Reshaping a minibinder for a Pseudomonas tail fiber assembly protein

The target, a tail fiber assembly protein from Pseudomonas: MFDPQMKYYRDEPWDGLAMIHAFKADGAQDEHIGKSLVPMTEAEVEDYYRRTLTLDPLGVAQAEILRLRGLADSAIAPLQDAVDLDDAREAEAARLKTWKRYRVALNRLPEQPGYPTEIDWPALPS

The starting binder, 65 residues long: PSREAMEVREQQVYAQIMFVRYAHLIAIAAGDDSPENYAKKKRLQARFYELRAELYAVRRWLAEN

Folding the sequences together gives this model.
């Protein structure tokens, strides 16, 4: 929450792609405040806290993993059928391997040290 | 790259920007003056600007393709 021992600044433009910055209110850090930063009121700081802290990073990450897992499963199923029937073309077997590597990477995302707030997402296969 | 892959990437980068801001705000709110927390805040700031630059590049690509 807002700390009266700090003073707060924002980037321009103030939209969903801007970040809050905090400095000590006593002036000790004033030479380090970027010239393009705009001071924030207490009300603006409290609104930023409220909007930012209502995020559920774990829930959002889990939902996206489920969605991408579904894409992978849908891509894998017909390719796997072709392999199982000994009817896969070389390109189909290669694509199956690529999608399976992707699915493994998705399943291992919770093991990343930054999970769920800093995730190195595997690239969606083309 | 496919348009679908770039649309997925846009969504992922946007979400990561929001999460990096979340983690950065937690580090600010902790009120911890330790060198470790200072370094964490600086790393998160740098990461934010990297992601924002990537998001702009992805959006530019999508607008052109």
């Amino acid at each position: 929450m807002f700390d009266p021992q700090m003073k707060y600044y924002r980037d321009e433009p103030w939209d969903g792609l801007a970040m809050i910055h905090a400095f000590k209110a006593d002036g000790a850090q004033d030479e380090h405040i970027g010239k393009s930063l705009v001071p924030m009121t207490e009300a603006e700081v409290e609104d930023y806290y409220r909007r930012t802290l209502t995020l559920d990073p774990l829930g959002v990450a889990q939902a996206e993993i489920l969605r991408l897992r579904g894409l992978a499963d849908s891509a894998i199923a017909p390719l796997q059928d072709a392999v199982d029937l000994d009817d896969a073309r070389e390109a189909e077997a290669a694509r199956l391997k690529t999608w399976k590597r992707y699915r493994v990477a998705l399943n291992r995302l919770p093991e990343q040290p930054g999970y769920p707030t800093e995730i190195d997402w595997p690239a969606l296969p083309s | 790259p496919s348009r679908e892959a770039m649309e997925v990437r846009e969504q992922q980068v946007y979400a990561q920007i929001m999460f990096v801001r979340y983690a950065h705000l937690i580090a600010i709110a902790a009120g911890d003056d330790s060198p470790e927390n200072y370094a964490k805040k600086k790393r998160l700031q740098a990461r934010f600007y990297e992601l924002r630059a990537e998001l702009y590049a992805v959006r530019r690509w999508l607008a052109e393709n």

The binder's first helix lies across a largely nonpolar patch formed by the target's Tyr48, Tyr49, Thr52, Leu53, Leu55 and Pro57, and reaches to its Trp121 and Leu124. Both binder helices meet the target loop carrying Leu17, Ala18 and Met19.

All structures and binding effects here are computed, not measured. Each trial mutates the best design so far, called the baseline.

Is I17V+R52D likely to make the binder stickier toward the target? No, likely far less sticky, and no reliable complex emerges. In the baseline, binder Ile17 and Arg52 both touch target Leu17, and Arg52 also hydrogen-bonds to that residue's backbone and forms a salt bridge with target Asp11. Aspartate would face Asp11 with a like charge, a plausible cause, though the shorter valine may contribute.

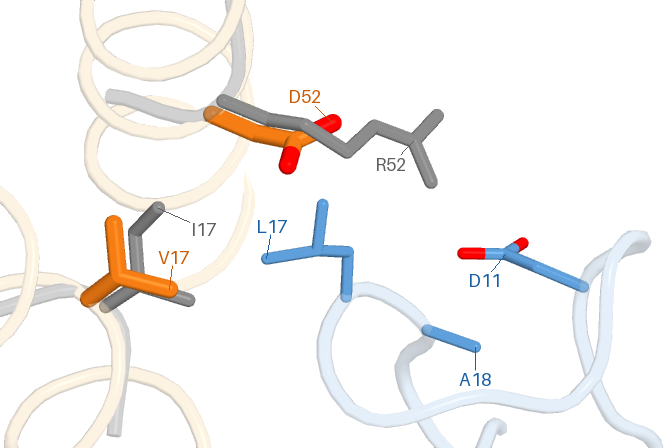
I17V+R52D overlaid on the baseline pose near target Asp11, Leu17 and Ala18, with old side chains gray, new ones orange and target residues blue. These views use one predicted model apiece and draw its polar contacts as dashes; the text goes by what most predictions agree on, which may be fewer bonds.

What does A29L+R52E+Y56L do to predicted affinity? It lowers it. Binder Leu29 keeps the alanine's contact with target Tyr49 and adds Leu53. On the second helix, however, Glu52 and Leu56 find no lasting partners, and binder Leu55 also leaves target Leu17. The weakened hold on that loop probably outweighs the gain.

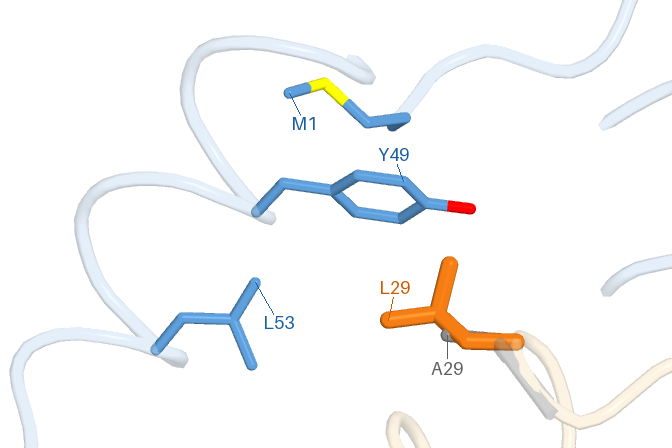
A29L beside target Met1, Tyr49 and Leu53.

Is the A29L+R43L+R47W variant predicted to bind worse than the baseline? Yes, it is. Binder Leu29 again reaches target Leu53, but replacing the arginines removes a salt bridge from position 43 and a faint contact from 47, both with target Glu118. The binder shifts, gaining target Leu66 while losing Leu124 and Arg67. No single mutation can be blamed.

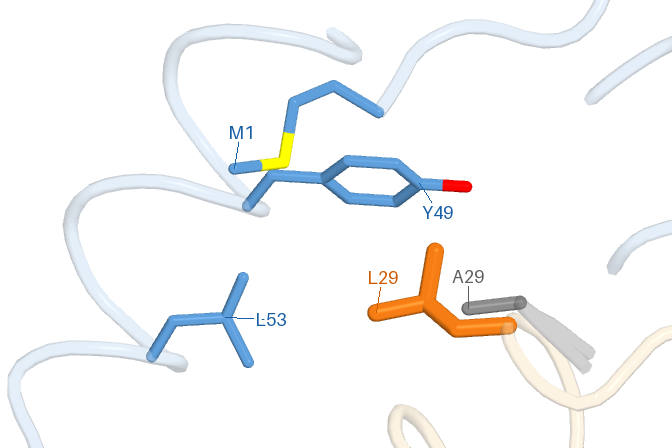
A29L with target Met1, Tyr49 and Leu53.

In which direction does Y22R push modelled binding? Upward, and this variant becomes the baseline. The binder's tyrosine, midway along the first helix, lay against target Thr52, Leu53, Leu55 and Pro57. Arginine keeps all but Leu53, presumably using its long hydrocarbon stem in place of the ring. Contacts elsewhere thin slightly, so they do not explain the gain.

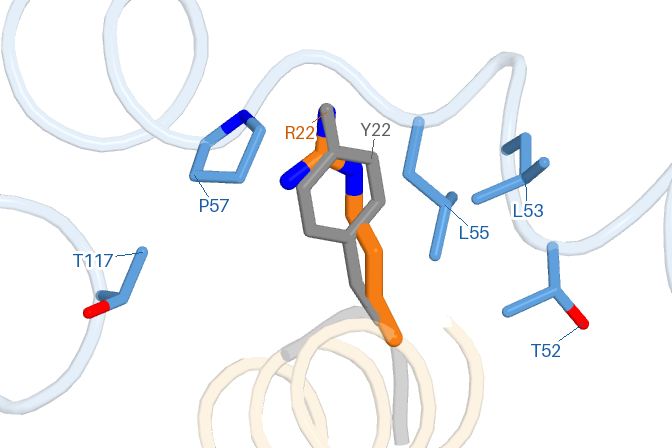
Y22R among target Thr52, Leu53, Leu55, Pro57 and Thr117.

Consider F19L+Q45E. Is it expected to raise, lower or preserve binding? It should raise it, and both mutations carry forward. Binder Leu19 keeps the phenylalanine's contacts with target Leu55 and Pro57 and trades Val60 for Thr117. Binder Glu45 stays against target His21, without the glutamine's hydrogen bond or Met19 contact, while binder Ile17 settles against target Leu17. Leucine may fit more comfortably, but the credit cannot be divided.

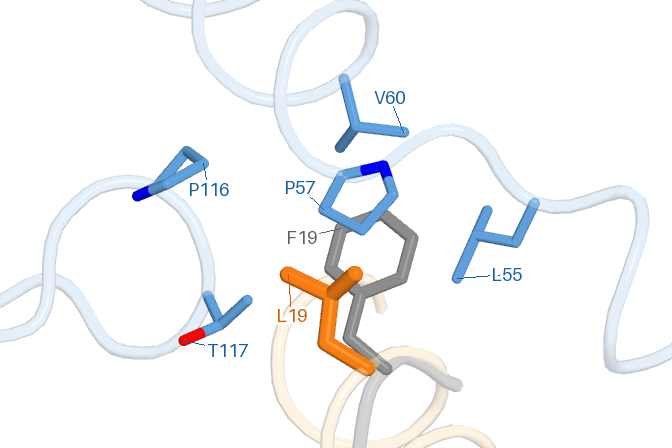
F19L near target Leu55, Pro57, Val60 and Thr117.

Would Q11G disrupt predicted binding? No, binding looks undisturbed, and the baseline stays. Glycine gives up the hydrogen bond from binder Gln11 to target Arg67, while neighboring binder Gln12 gains one to target Glu64. The original bond seems dispensable, or at least replaceable.

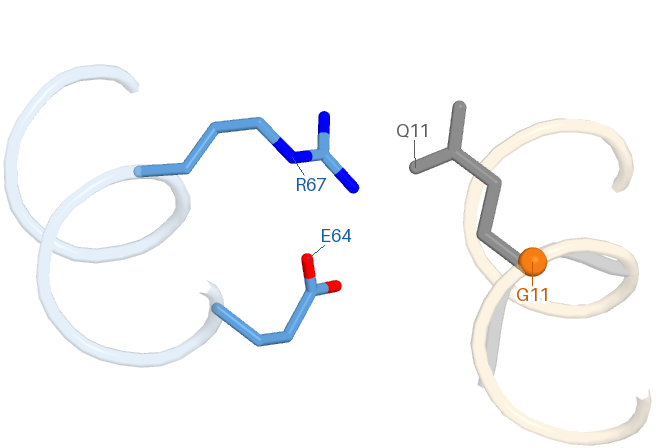
Q11G near target Glu64 and Arg67.

Is R22Q+A29I likely to make the binder stickier? No, likely much less sticky. In the current baseline, binder Arg22 also hydrogen-bonds to the backbone of target Leu55. Glutamine keeps that bond and adds one to the Thr52 backbone, and binder Ile29 adds target Leu53. Yet binder Leu25 loses target Ile20, and binder Ile26 loses Leu53. Extra bulk at 29 may unsettle its neighbors, although the glutamine could equally be responsible.

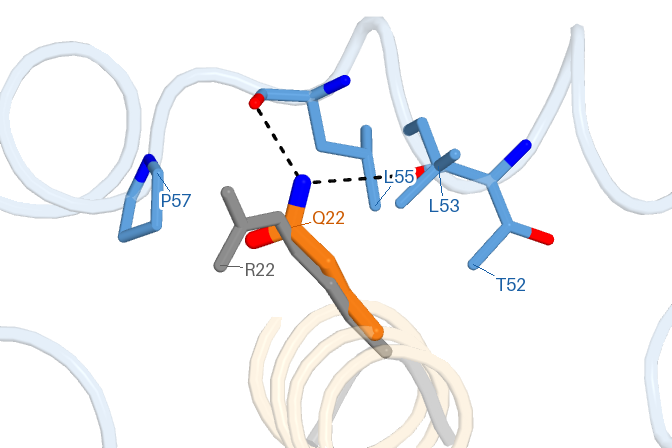
R22Q beside target Thr52, Leu53, Leu55 and Pro57.

What does A15L+R21N+Y38F do to computed affinity? Nothing meaningful, so the baseline is kept. Binder Leu15 rests on target Val60, which alanine only grazed, and on Glu64. Binder Asn21 still hydrogen-bonds to the target loop's backbone, at Leu17 and Ala18 instead of Gly16 and Ala18. It loses target Tyr48 but removes a positive charge near target Arg51. Binder position 38 stays out of contact. Gains and losses may simply cancel.

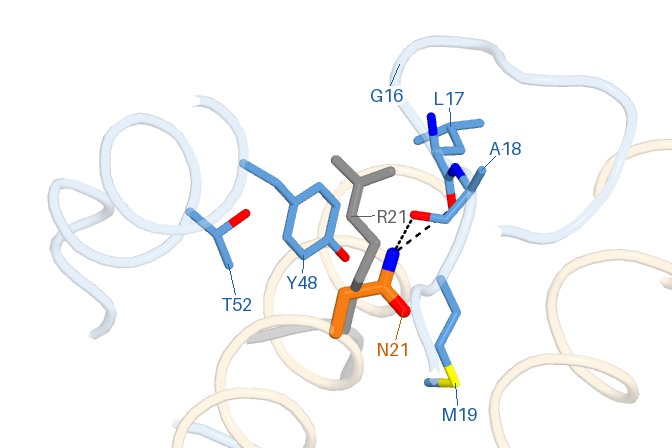
R21N near target Gly16, Leu17, Ala18, Met19 and Tyr48.

Is the S2T+Y14V+F48V variant predicted to bind worse than the baseline? No, it is better, and all three mutations join the baseline. Binder Thr2, near the chain's start, finds target Ser126. The two valines largely give up the aromatic contacts with target Leu17, and binder Val48 also loses Ala18, keeping only Met19. Meanwhile binder Arg21 gains target Leu17 and a hydrogen bond to target Tyr48. Removing two rings may let the loop settle differently, though no mutation is isolated.

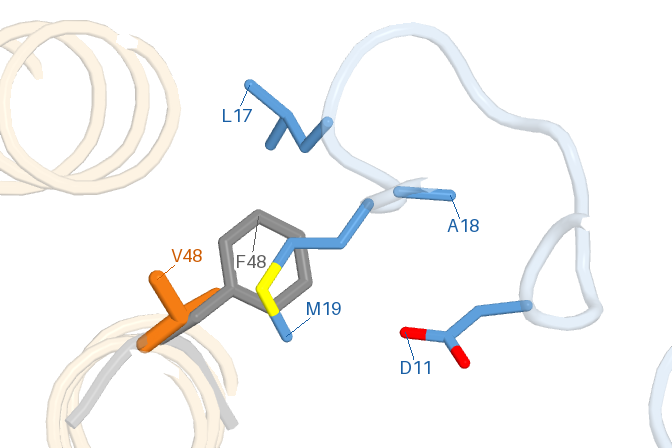
F48V beside target Asp11, Leu17, Ala18 and Met19.

In which direction does H24F push modelled binding? Steeply downward, leaving no dependable pose. Binder His24 rests against target Met19. Phenylalanine would normally suit a methionine, so the loss suggests that histidine's smaller size or polar nitrogens matter here.

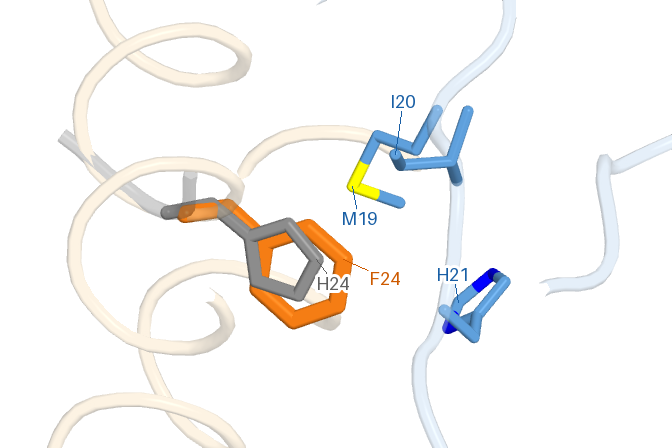
H24F overlaid on the baseline pose near target Met19, Ile20 and His21.

Consider H24I. Is it expected to raise, lower or preserve binding? It should lower it greatly, again without a credible complex. Isoleucine puts a branched, nonpolar group where the binder's flat histidine ring met target Met19. Together with the previous trial, this suggests that hydrophobicity alone is not enough at position 24.

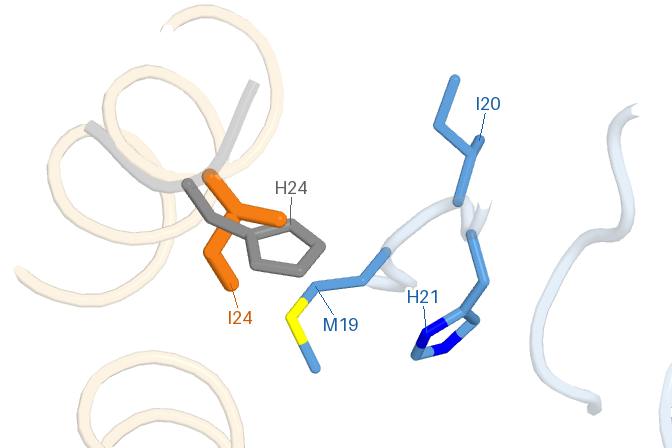
H24I overlaid on the baseline pose near target Met19, Ile20 and His21.

Would Q11R+M18R disrupt predicted binding? Yes, severely, and the binder's placement becomes uncertain. Binder position 11 would bring a positive charge toward target Arg67, its former hydrogen-bond partner. Another would replace binder Met18, which nestles against target Leu17 and Leu55. Repulsion at the first site or a buried charge at the second could account for it.

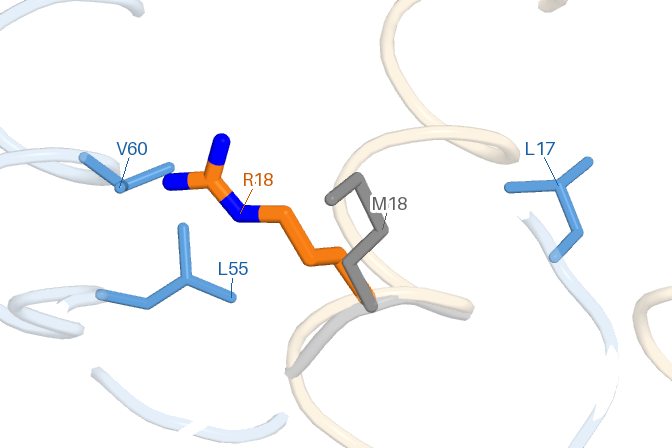
M18R overlaid on the baseline pose near target Leu17, Leu55 and Val60.

Is R21L+H24K likely to make the binder stickier? No, likely far less sticky, with no trustworthy pose. Leucine cannot reproduce binder Arg21's hydrogen bonds to target Tyr48 and the backbone of Gly16 and Ala18, whereas the earlier asparagine could still bond to that loop. Lysine also replaces the binder's sensitive His24 beside target Met19, so either mutation might suffice.

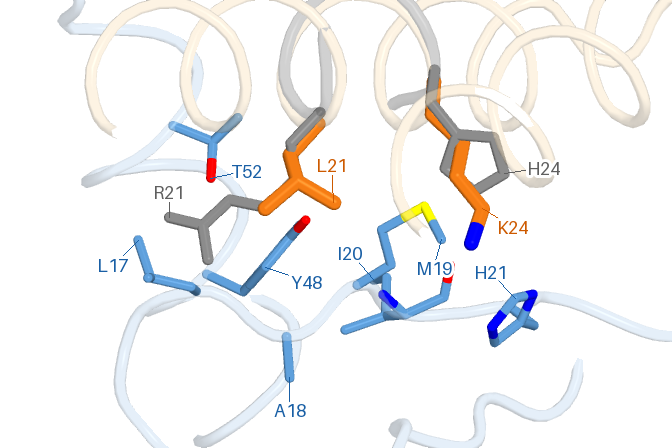
R21L+H24K overlaid on the baseline pose near target Leu17, Ala18, Met19, His21 and Tyr48.

What does A15E do to predicted affinity? It lowers it sharply, and no convincing complex forms. Binder Ala15 only brushes target Val60. Leucine was tolerated here in an earlier combination, so charge is a likelier problem than size: glutamate would sit between a nonpolar valine and the target's negative Glu64.

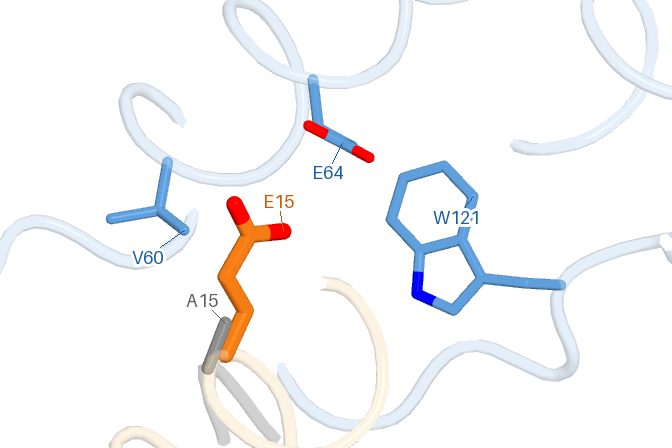
A15E overlaid on the baseline pose near target Val60, Glu64 and Trp121.

Is the R47K variant predicted to bind worse than the baseline? Yes, far worse, with its position on the target unresolved. In this baseline, binder Arg47 lies against target Glu118 and forms a salt bridge with it. Lysine keeps the charge but lacks arginine's reach and forked tip. That may matter, though the contacts hardly explain so large a drop.

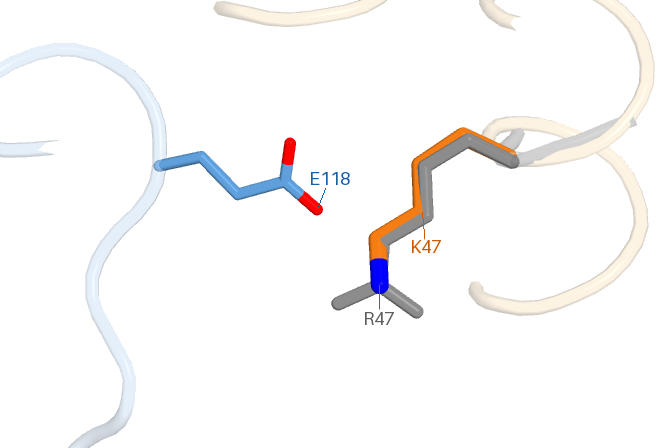
R47K overlaid on the baseline pose beside target Glu118.

In which direction does R52W push modelled binding? Far downward, with no reliable pose. Binder Arg52 now pairs with target Asp15, while still touching target Leu17 and bonding to its backbone. Tryptophan is bulky and cannot form the salt bridge. Like the acidic replacements earlier, it probably fails to anchor this loop.

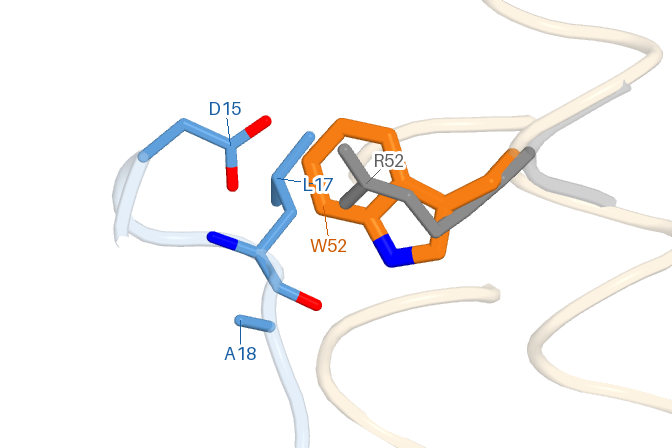
R52W overlaid on the baseline pose near target Asp15, Leu17 and Ala18.

Consider L19I. Is it expected to raise, lower or preserve binding? It should lower it drastically, and the docking becomes doubtful. Binder Leu19 sits against target Leu55 and Pro57. Isoleucine is the same size but branches next to the backbone, unlike leucine or the original phenylalanine, so shape is the likely difficulty.

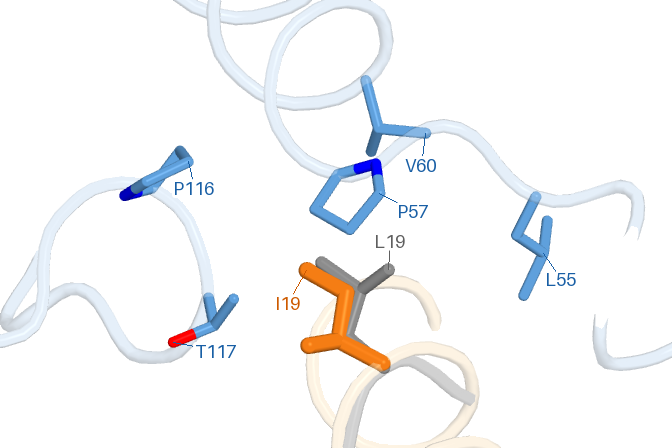
L19I overlaid on the baseline pose near target Leu55, Pro57, Val60 and Thr117.

Would Q11N+R22H+L55F disrupt predicted binding? Yes, binding weakens. The shorter binder Asn11 loses the hydrogen bond to target Arg67. Binder His22 gains target Leu53 but drops arginine's bond to the target Leu55 backbone, and binder Phe55 makes firmer contact with target Leu17. The binder's first residues also leave target Leu124 and Ser126. Since glycine was tolerated at 11, the other mutations are likelier causes.

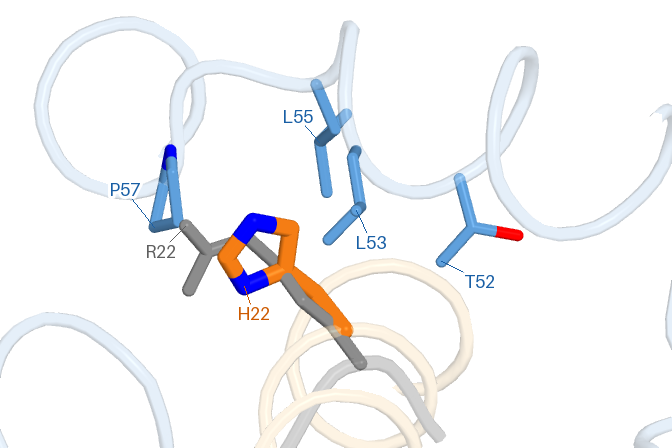
R22H among target Thr52, Leu53, Leu55 and Pro57.

The best design overall carries S2T+Y14V+F19L+Y22R+Q45E+F48V. It is predicted to bind far better than the starting binder, and its interface is modelled with confidence.

Its sequence: PTREAMEVREQQVVAQIMLVRRAHLIAIAAGDDSPENYAKKKRLEARVYELRAELYAVRRWLAEN

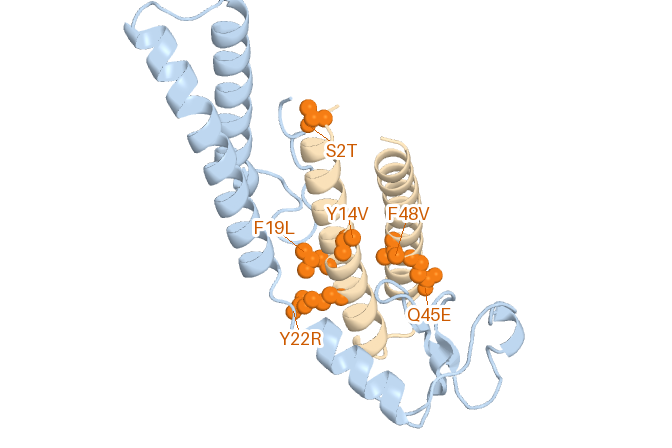
The whole final complex, with the target pale blue, the binder pale orange and the side chains that differ from the start as orange spheres.

The predictions favor a binder that covers the target's nonpolar patch with well-fitted side chains and secures the adjoining loop with polar ones. On the patch, that means leucine at binder position 19 and arginine at 22, supported by Met18, Leu25 and Ile26, the last two never varied. At the loop, it means histidine at binder position 24, a hydrogen-bonding side chain at 21, and arginine at 52 to reach a target aspartate. Binder Arg47 is preferred opposite target Glu118. Valines serve at binder positions 14 and 48, at least alongside Thr2, and position 11 can do without its hydrogen bond.

The predictions argue against glutamate at binder position 15, isoleucine at 19, lysine at 47, and any of the replacements tried at 24 or 52. Enlarging binder Ala29 and placing arginines at 11 and 18 also look unfavorable, though these were tested only in combinations. On this target, neither an added contact nor a chemically similar substitute assures good predicted binding.